Interviewer: The target is SSU72, the RNA polymerase II subunit A C-terminal domain phosphatase.

Target sequence: MVKFAVICASNMNRSMEAHYQLKKHGYNIQSFGTGSAVRLPGPTANQPNIYNFGTPYNKIHSDLKTQDKALYTRNGLLMMLDRNRNVKAAPQRFHDDSRPFDVIFTCEERVFDAVCEELLARAGVNSRPVHVINVDIEDNHKESVIGAKTILELARQIVASRDLERDMDFIIEDVQTRMPHRLLYTMAFY

Starting nanobody sequence: QVQLVESGGGLVQAGGSLRLSCTASGRTSSIRIMAWFRQAPGKERDRVSAITLSSGRTWYHDSVKGRFTISRDNAKNTVYLQMNSLKPEDTAVYYCAAFVVSLTGGGGSTFYWGQGTQVTVSS

Co-folded model of the target and the binder:
Amino acid sequence: MVKFAVICASNMNRSMEAHYQLKKHGYNIQSFGTGSAVRLPGPTANQPNIYNFGTPYNKIHSDLKTQDKALYTRNGLLMMLDRNRNVKAAPQRFHDDSRPFDVIFTCEERVFDAVCEELLARAGVNSRPVHVINVDIEDNHKESVIGAKTILELARQIVASRDLERDMDFIIEDVQTRMPHRLLYTMAFY
Amino acid sequence: QVQLVESGGGLVQAGGSLRLSCTASGRTSSIRIMAWFRQAPGKERDRVSAITLSSGRTWYHDSVKGRFTISRDNAKNTVYLQMNSLKPEDTAVYYCAAFVVSLTGGGGSTFYWGQGTQVTVSS
């Protein structure tokens, strides 16, 4: 069974929508963030809500609801956190987890680079290939839903493949021509 | 598609310094990360340091932190490894490596190696 991971900056929106969709379709999926902290919108642009990775989604939900239920209902964060806490307990940081994966999705180029850096730091331990696919997804609800459809289609074709190393180029090309997202791809070892 | 040429190796006394260079040619726009590895006689190739070309973010193996510095000159397609406070256990062939990406999932190698440059640290 192919082991998937999906990674964004904060493990809040883009990675969690994809995690939700892949889990719902029965795929083996984990999700992570690469940031130094979990960063969420606050009352203004210079008042963000900052949490440590590992802070339960339940706690974040309660904190934001207490802070300003109307604001965080209106901007969709409470609904996002409701989805998140039904998928897993807390946001997790990729750098803190040593589990191997067969395929890793990232949601922006900066995250793609950070994941590749971490995989290179692990190089020589497992000597196994890992496929890293970036799907450029803007960090908002509408775009996370659309982006998760592209990730789901990639996962479907990847699982259907009998020889992934042979087929990945064709899978990437097919999805690139049929779906709206710009894709980057590389193969690494760890 | 990508060629890497290392230079700057040599013989140096313990406590001394060397600066290694690695110049990339060919399809250099596809390079996202450049790294230094080393291989001592009878040992496996080991990761030393890496740099992400777009951001300048760096990584160092614990055994070299504080002594080695990786840097880049993107205009020259060159990365450097400044090695200070060298120890006999740093003796190895040092390899430059380039990690490349594809926009559309093209075939070919995703990881390229240089031919290596010898560093020998005498006690």
């Amino acid at each position: 069974m192919v082991k998937f991971a999906v990674i964004c900056a904060s493990n809040m929106n883009r990675s969690m929508e994809a995690h939700y969709q892949l889990k719902k379709h029965g795929y083996n999926i984990q999700s992570f963030g690469t940031g130094s902290a979990v960063r969420l919108p606050g009352p203004t642009a210079n008042q963000p809500n900052i949490y440590n990775f590992g802070t339960p989604y339940n706690k974040i939900h309660s904190d934001l609801k207490t802070q300003d239920k109307a604001l965080y209902t209106r901007n969709g964060l409470l609904m996002m956190l409701d989805r998140n806490r039904n998928v897993k307990a807390a946001p997790q940081r990729f750098h803190d987890d040593s589990r191997p994966f067969d395929v890793i999705f990232t949601c922006e180029e900066r995250v793609f680079d950070a994941v590749c850096e971490e995989l290179l730091a692990r190089a020589g331990v497992n000597s196994r290939p890992v496929h890293v696919i970036n799907v450029d997804i803007e960090d908002n609800h509408k775009e996370s839903v659309i982006g998760a459809k592209t990730i789901l289609e990639l996962a479907r074709q990847i699982v259907a493949s009998r020889d992934l190393e042979r087929d990945m180029d064709f899978i990437i090309e097919d999805v690139q021509t049929r779906m709206p997202h710009r894709l980057l791809y590389t193969m690494a070892f760890y | 598609q990508v060629q890497l040429v290392e230079s700057g190796g040599g013989l140096v006394q313990a406590g001394g310094s060397l600066r290694l260079s690695c110049t990339a040619s060919g399809r250099t726009s596809s390079i996202r990360i450049m790294a230094w590895f080393r291989q001592a006689p009878g040992k496996e190739r080991d990761r030393v340091s890496a740099i992400t070309l777009s951001s300048g973010r760096t990584w160092y193996h614990d055994s070299v932190k504080g002594r080695f510095t990786i840097s880049r000159d993107n205009a020259k397609n060159t990365v450097y490894l400044q090695m200070n406070s060298l120890k006999p256990e740093d003796t190895a062939v040092y390899y430059c490596a380039a990690f490349v990406v594809s926009l559309t999932g093209g075939g070919g190698s995703t990881f390229y190696w240089g031919q290596g440059t010898q560093v020998t640290v005498s006690s």

Designer: All the structures and effects here come from computational prediction, and none has been checked by experiment.

Interviewer: Numbering each chain sequentially, what does R32I do in the nanobody's CDR1?

Designer: The predicted effect is negative. The swap trades a positive charge for a branched hydrophobic side chain, but neither version has a reliable placement on the target, so contacts cannot explain the result. The starting design remains the reference, meaning the best so far.

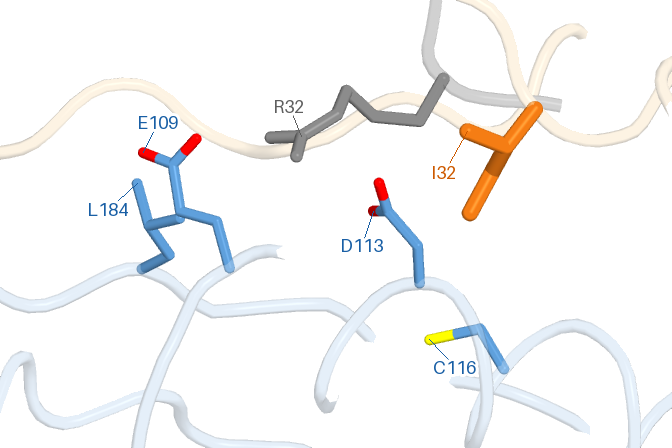
R32I is shown near target E109, D113, C116 and L184, with the old side chain gray, the new one orange and target residues blue. Dashes in these pictures mark polar contacts in a single prediction; the text counts only contacts that most of the models share.

Interviewer: What about V101A+G106K, both in CDR3?

Designer: This variant is predicted to bind far better and becomes the reference. The nanobody now has a credible position, with A101 resting against target F112 and L184, and K106 just brushing target D169 and E173. A small side chain may fit that hydrophobic spot, and lysine may suit the acidic neighbors, but neither swap can be credited alone.

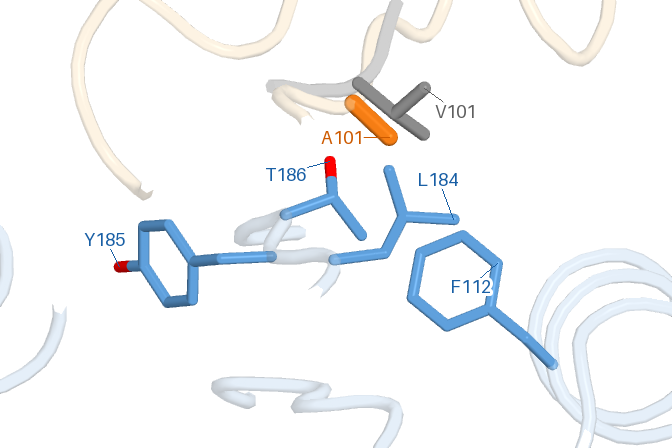
V101A is shown with target F112, L184, Y185 and T186.

Interviewer: And S102T, next door in CDR3?

Designer: Its predicted effect is positive, so it joins the reference. Serine and threonine both make a backbone-to-backbone hydrogen bond with Y185, on a target strand. That unchanged contact doesn't explain the gain, though threonine's branched side chain generally favors the extended shape such pairing needs.

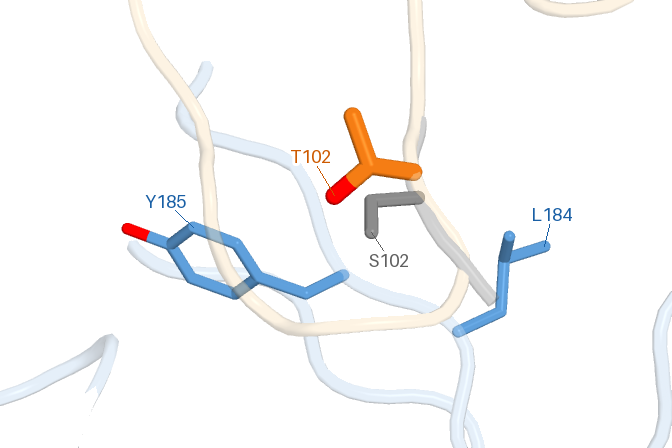
S102T is shown beside target L184 and Y185.

Interviewer: How does S54R fare in CDR2?

Designer: It is predicted to bind far worse. The reference's S54 forms a hydrogen bond with D113 on a target helix, whereas the arginine variant has no dependable docking position. A positive charge might seem a natural partner for aspartate, but the long side chain may not fit where a small hydroxyl does.

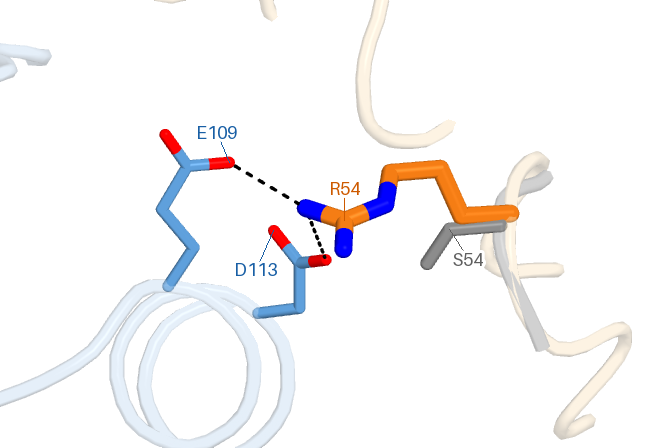
S54R is shown near target E109 and D113.

Interviewer: And the opposite charge, S54D?

Designer: The predicted effect is strongly negative, and again the complex becomes uncertain. Aspartate normally cannot donate the hydrogen bond that serine offers target D113, and it would probably repel that residue. With both charges faring poorly, the hydroxyl looks like the useful feature.

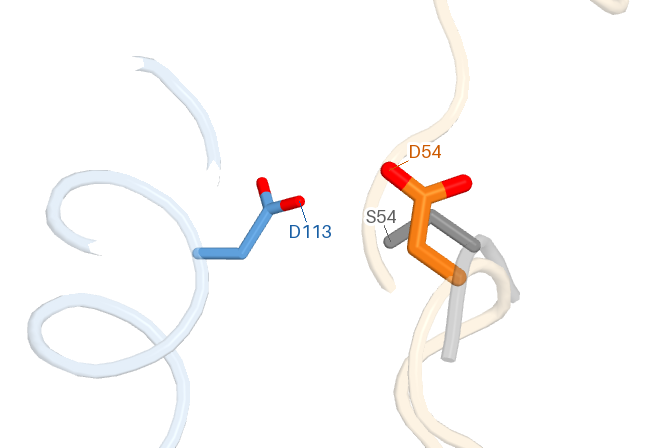
S54D is shown with target D113.

Interviewer: What happens with I33E+S54D, spanning CDR1 and CDR2?

Designer: That pair is predicted to bind far worse, with no trustworthy arrangement on the target. In the reference, I33 lies against target C116 and E117 while S54 bonds to D113. Glutamate would put another negative charge by this acidic helix, but S54D alone already causes a large drop, so I33E's share is unknown.

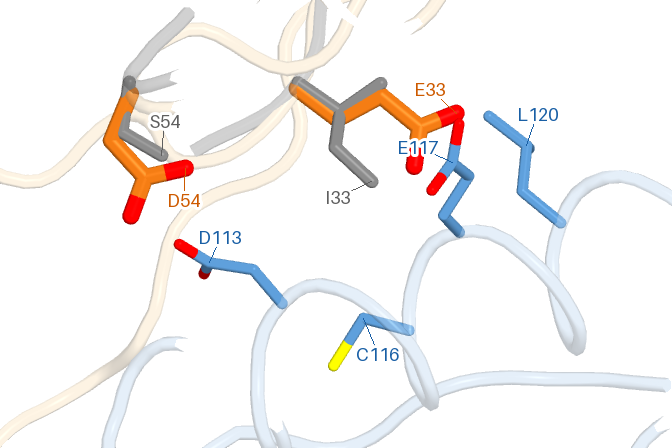
I33E+S54D is overlaid on the earlier design's pose, with target D113, C116, E117 and L120.

Interviewer: What does R32A do in CDR1?

Designer: It has a large negative predicted effect. In the current reference, R32 forms salt bridges with target E109 and D113. Alanine has neither the reach nor the charge for that, and the variant's placement becomes unreliable. This suggests that the arginine anchors the nanobody to the acidic helix.

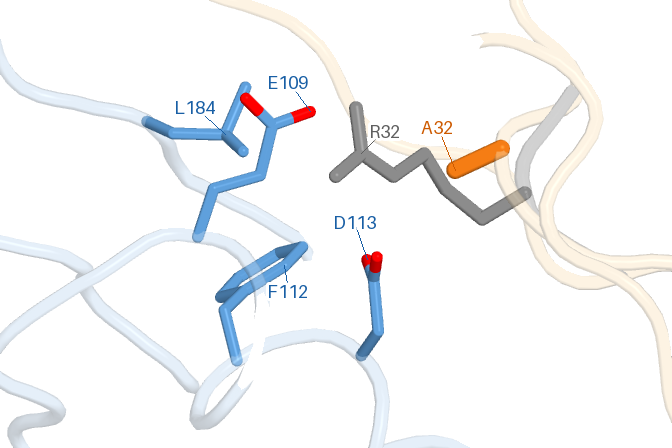
R32A is shown with target E109, F112, D113 and L184.

Interviewer: Back in CDR3, what about G105F?

Designer: Predicted binding is about the same, so the reference keeps glycine. G105 only grazes target D169, I172 and Y185. Phenylalanine leans on target Y185 and T186, and its backbone hydrogen-bonds to D169. The added contact brings no clear benefit, perhaps because the loop pays a price to accommodate the ring.

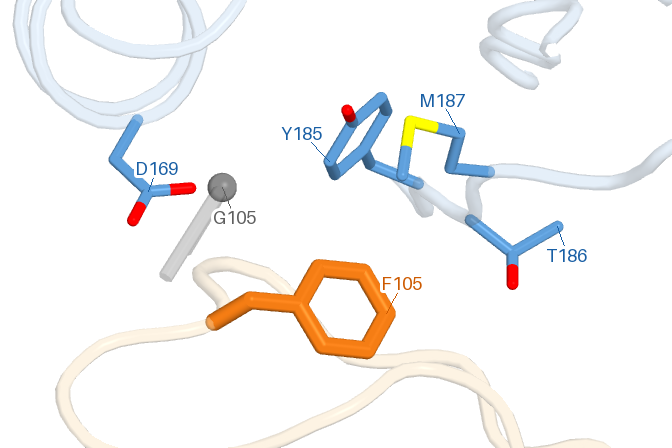
G105F is shown with target D169, Y185, T186 and M187, with the old binder overlaid on the new pose.

Interviewer: And L103M, in the same loop?

Designer: The predicted effect is essentially neutral, and leucine stays. Both hydrophobic side chains lie against target R182. M103 adds a hydrogen bond from its backbone to target Q176, while the nanobody's R47 loses one to the backbone of target L120. The gain and loss may offset each other.

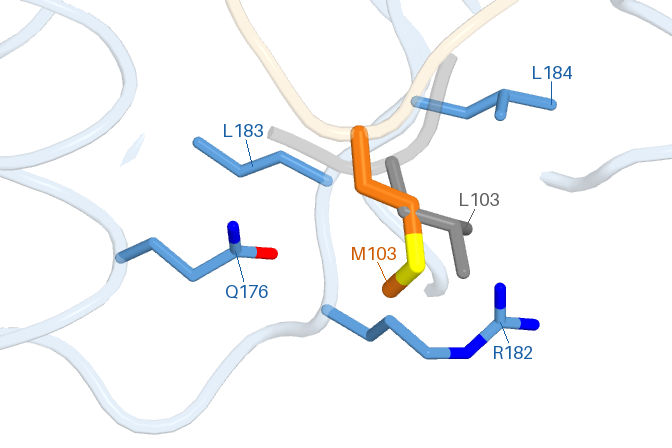
L103M is shown with target Q176, R182, L183 and L184.

Interviewer: How does G107P turn out, further along CDR3?

Designer: This variant is predicted to bind better and takes over as the reference. G107's backbone hydrogen bond to target D169 disappears, and proline makes only faint contact with target E165. However, the backbone of the nanobody's G105 now bonds to D169, including to its backbone. Proline restricts the chain, so it may hold the loop in a shape that favors this pairing.

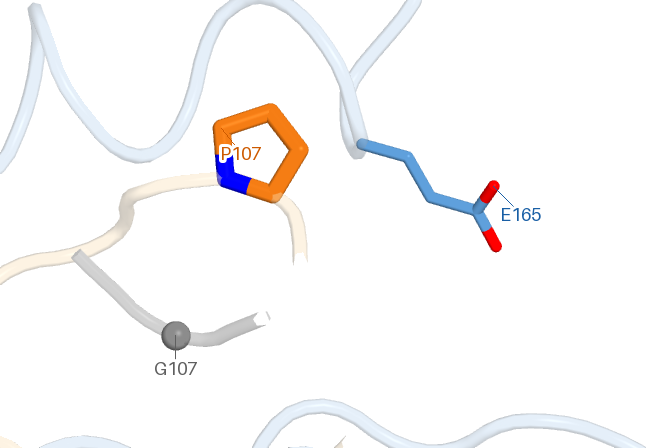
G107P is shown near target E165, with the old binder overlaid on the new pose.

Interviewer: What about R57K in CDR2?

Designer: There is little predicted change, so arginine is retained. Lysine lies along target E117 and forms a salt bridge with it, just as arginine does. Either long, positively charged side chain appears to serve here.

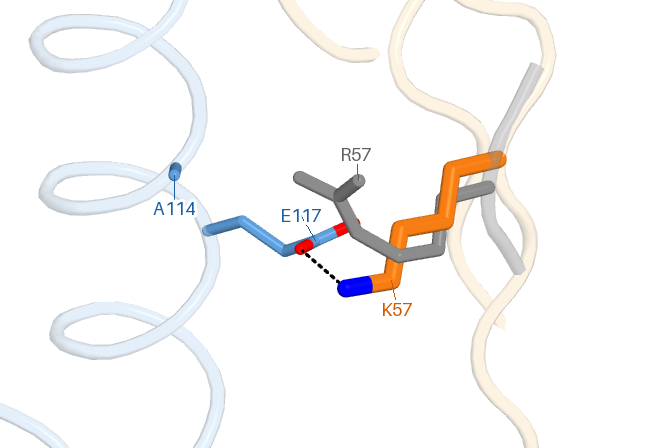
R57K is shown with target A114 and E117.

Interviewer: And S54N, also in CDR2?

Designer: Binding is predicted to be far worse. Serine's hydrogen bond to target D113 gives way to a complex that cannot be placed with confidence. Asparagine is uncharged and can donate hydrogen bonds, so charge cannot be the whole explanation at this position. All three replacements are larger than serine, which points to a need for its size and geometry.

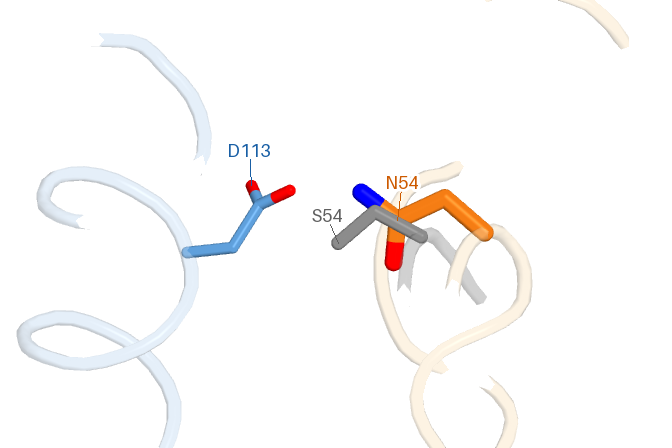
S54N is overlaid on the earlier design's pose beside target D113.

Interviewer: What does G105L do in CDR3?

Designer: Its predicted effect is negative. Leucine nestles against target I172 and E173, and the nanobody's L103 picks up contact with target L184. But the backbone hydrogen bonds from G105 and K106 to target D169 are lost. Phenylalanine was tolerated before P107 came in, when glycine lacked these bonds, so a bulky side chain may cost more in the present loop.

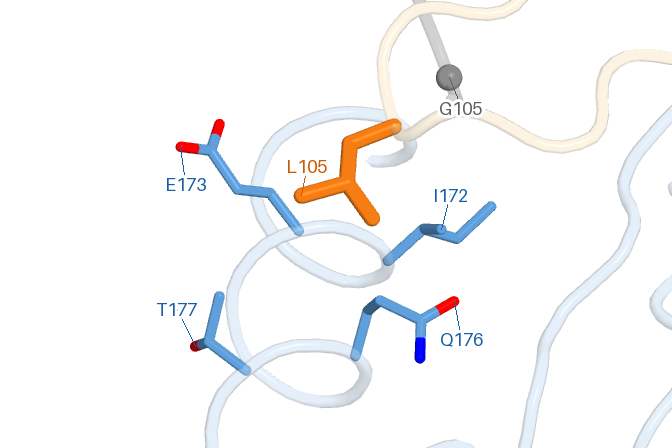
G105L is shown with target I172, E173, Q176 and T177, with the old binder overlaid on the new pose.

Interviewer: How about T52N+T104D, in CDR2 and CDR3?

Designer: Together they are predicted to bind far worse. T52 rests against target D113, whereas N52 hydrogen-bonds to D113 and E117 and lies against the latter. T104 skims target D169, I172 and Y185, and D104 skims I172, E173, Q176 and L183. Meanwhile, the nanobody loses S54's bond to D113 and G105's bonds to D169. Asparagine may compete with serine, and aspartate may be unwelcome near acidic residues, but their effects cannot be separated.

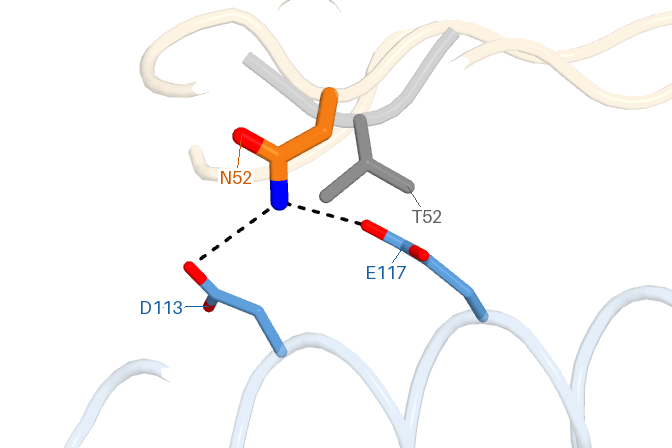
T52N is shown with target D113 and E117.

Interviewer: And T102Y+G105Y, both in CDR3?

Designer: The predicted effect is negative. Y102 keeps threonine's backbone pairing with target Y185, and the nanobody's T52 gains contact with target E117. Y105 presses against target D169 but gives up glycine's hydrogen bonds to it. That resembles G105L, although the swap at 102 may contribute too.

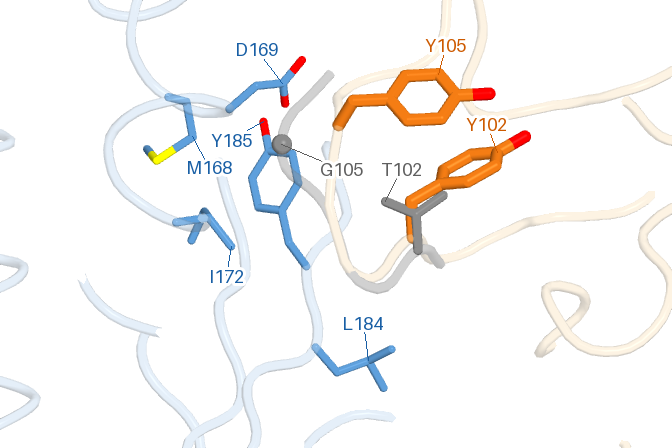
T102Y+G105Y is shown with target M168, D169, I172, L184 and Y185.

Interviewer: What happens with F99L, near the start of CDR3?

Designer: It is predicted to bind far better, making it the new reference. Phenylalanine contacts target C116, L120, T186 and A188, while leucine keeps only C116 and T186. Elsewhere in the nanobody, P107 settles against target M187, T110 shifts its packing from M187 to Y185, and K106 loses its backbone bond to D169. The smaller side chain may let the loop sit more comfortably between the target's helix and strand.

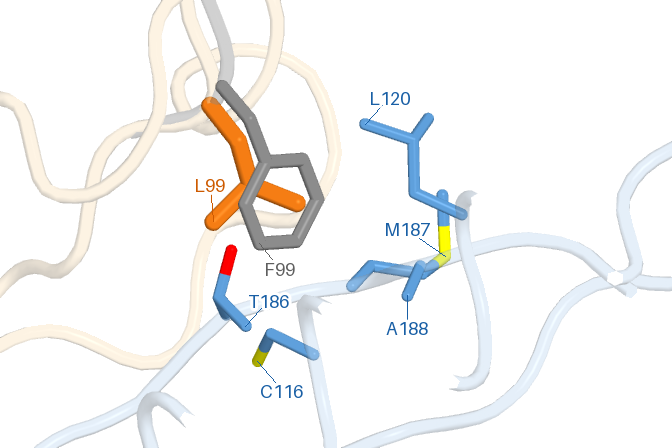
F99L is shown with target C116, L120, T186, M187 and A188.

Interviewer: What about A35I+T110L, in CDR1 and CDR3?

Designer: The predicted effect is strongly negative, so neither is kept. I35 contacts target L120 more fully than alanine does, and the nanobody's I33 reaches it too, but F37 loses that contact. L110 lies against target Y185, T186 and M187 but lacks threonine's hydrogen bond to the M187 backbone. L99 also leaves target T186, and although K106 regains a backbone bond to D169, G105 loses one. Crowding and the missing hydroxyl are both plausible causes, and neither is isolated.

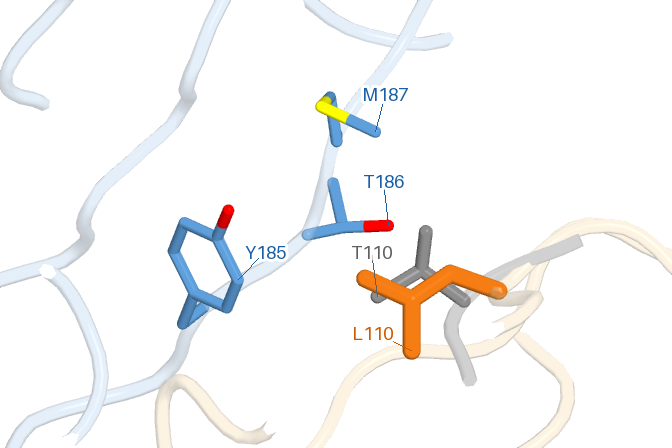
T110L is shown with target Y185, T186 and M187.

Interviewer: Which design comes out best overall?

Designer: The one carrying F99L+V101A+S102T+G106K+G107P, all in CDR3. It is predicted to bind far better than the start, with a confidently modelled interface.

Its sequence is: QVQLVESGGGLVQAGGSLRLSCTASGRTSSIRIMAWFRQAPGKERDRVSAITLSSGRTWYHDSVKGRFTISRDNAKNTVYLQMNSLKPEDTAVYYCAALVATLTGKPGSTFYWGQGTQVTVSS

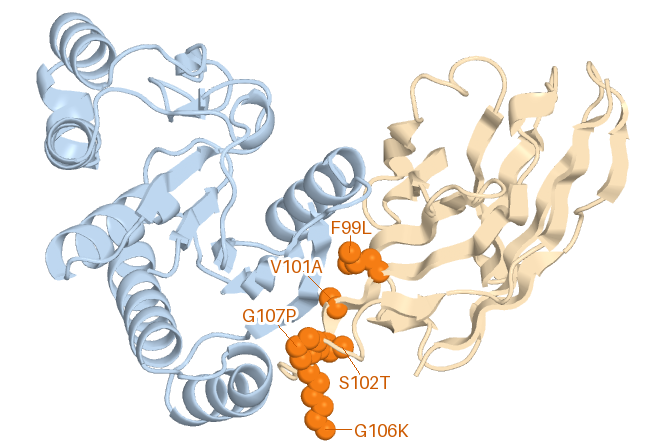
The whole final complex is shown with the target pale blue, the nanobody pale orange and the side chains that differ from the start as orange spheres.

Interviewer: So what does this target want from a binder?

Designer: Along the target's acidic helix, the predictions favor arginine at nanobody position 32 for E109 and D113, a small serine at 54 for D113, and arginine or lysine at 57 for E117. I33 rests on target C116 and E117, while F37, E44, R47 and W59 cover the target's stretch from L120 to V125, though these contacts are not probed individually.

In CDR3, they favor moderately sized or small hydrophobic side chains: L99 against target C116 and T186, and A101 against F112 and L184. The backbones of V100 and T102 bond to the target strand at T186 and Y185, and T110 bonds to the backbone of M187. Glycine at 105 and proline at 107 appear to shape the loop around target D169, where K106 also rests.

The predictions argue against removing R32's charge, enlarging S54 or adding negative charge beside the acidic helix. They also disfavor bulk that displaces existing hydrogen bonds, since on this surface extra contact alone does not bring better predicted binding.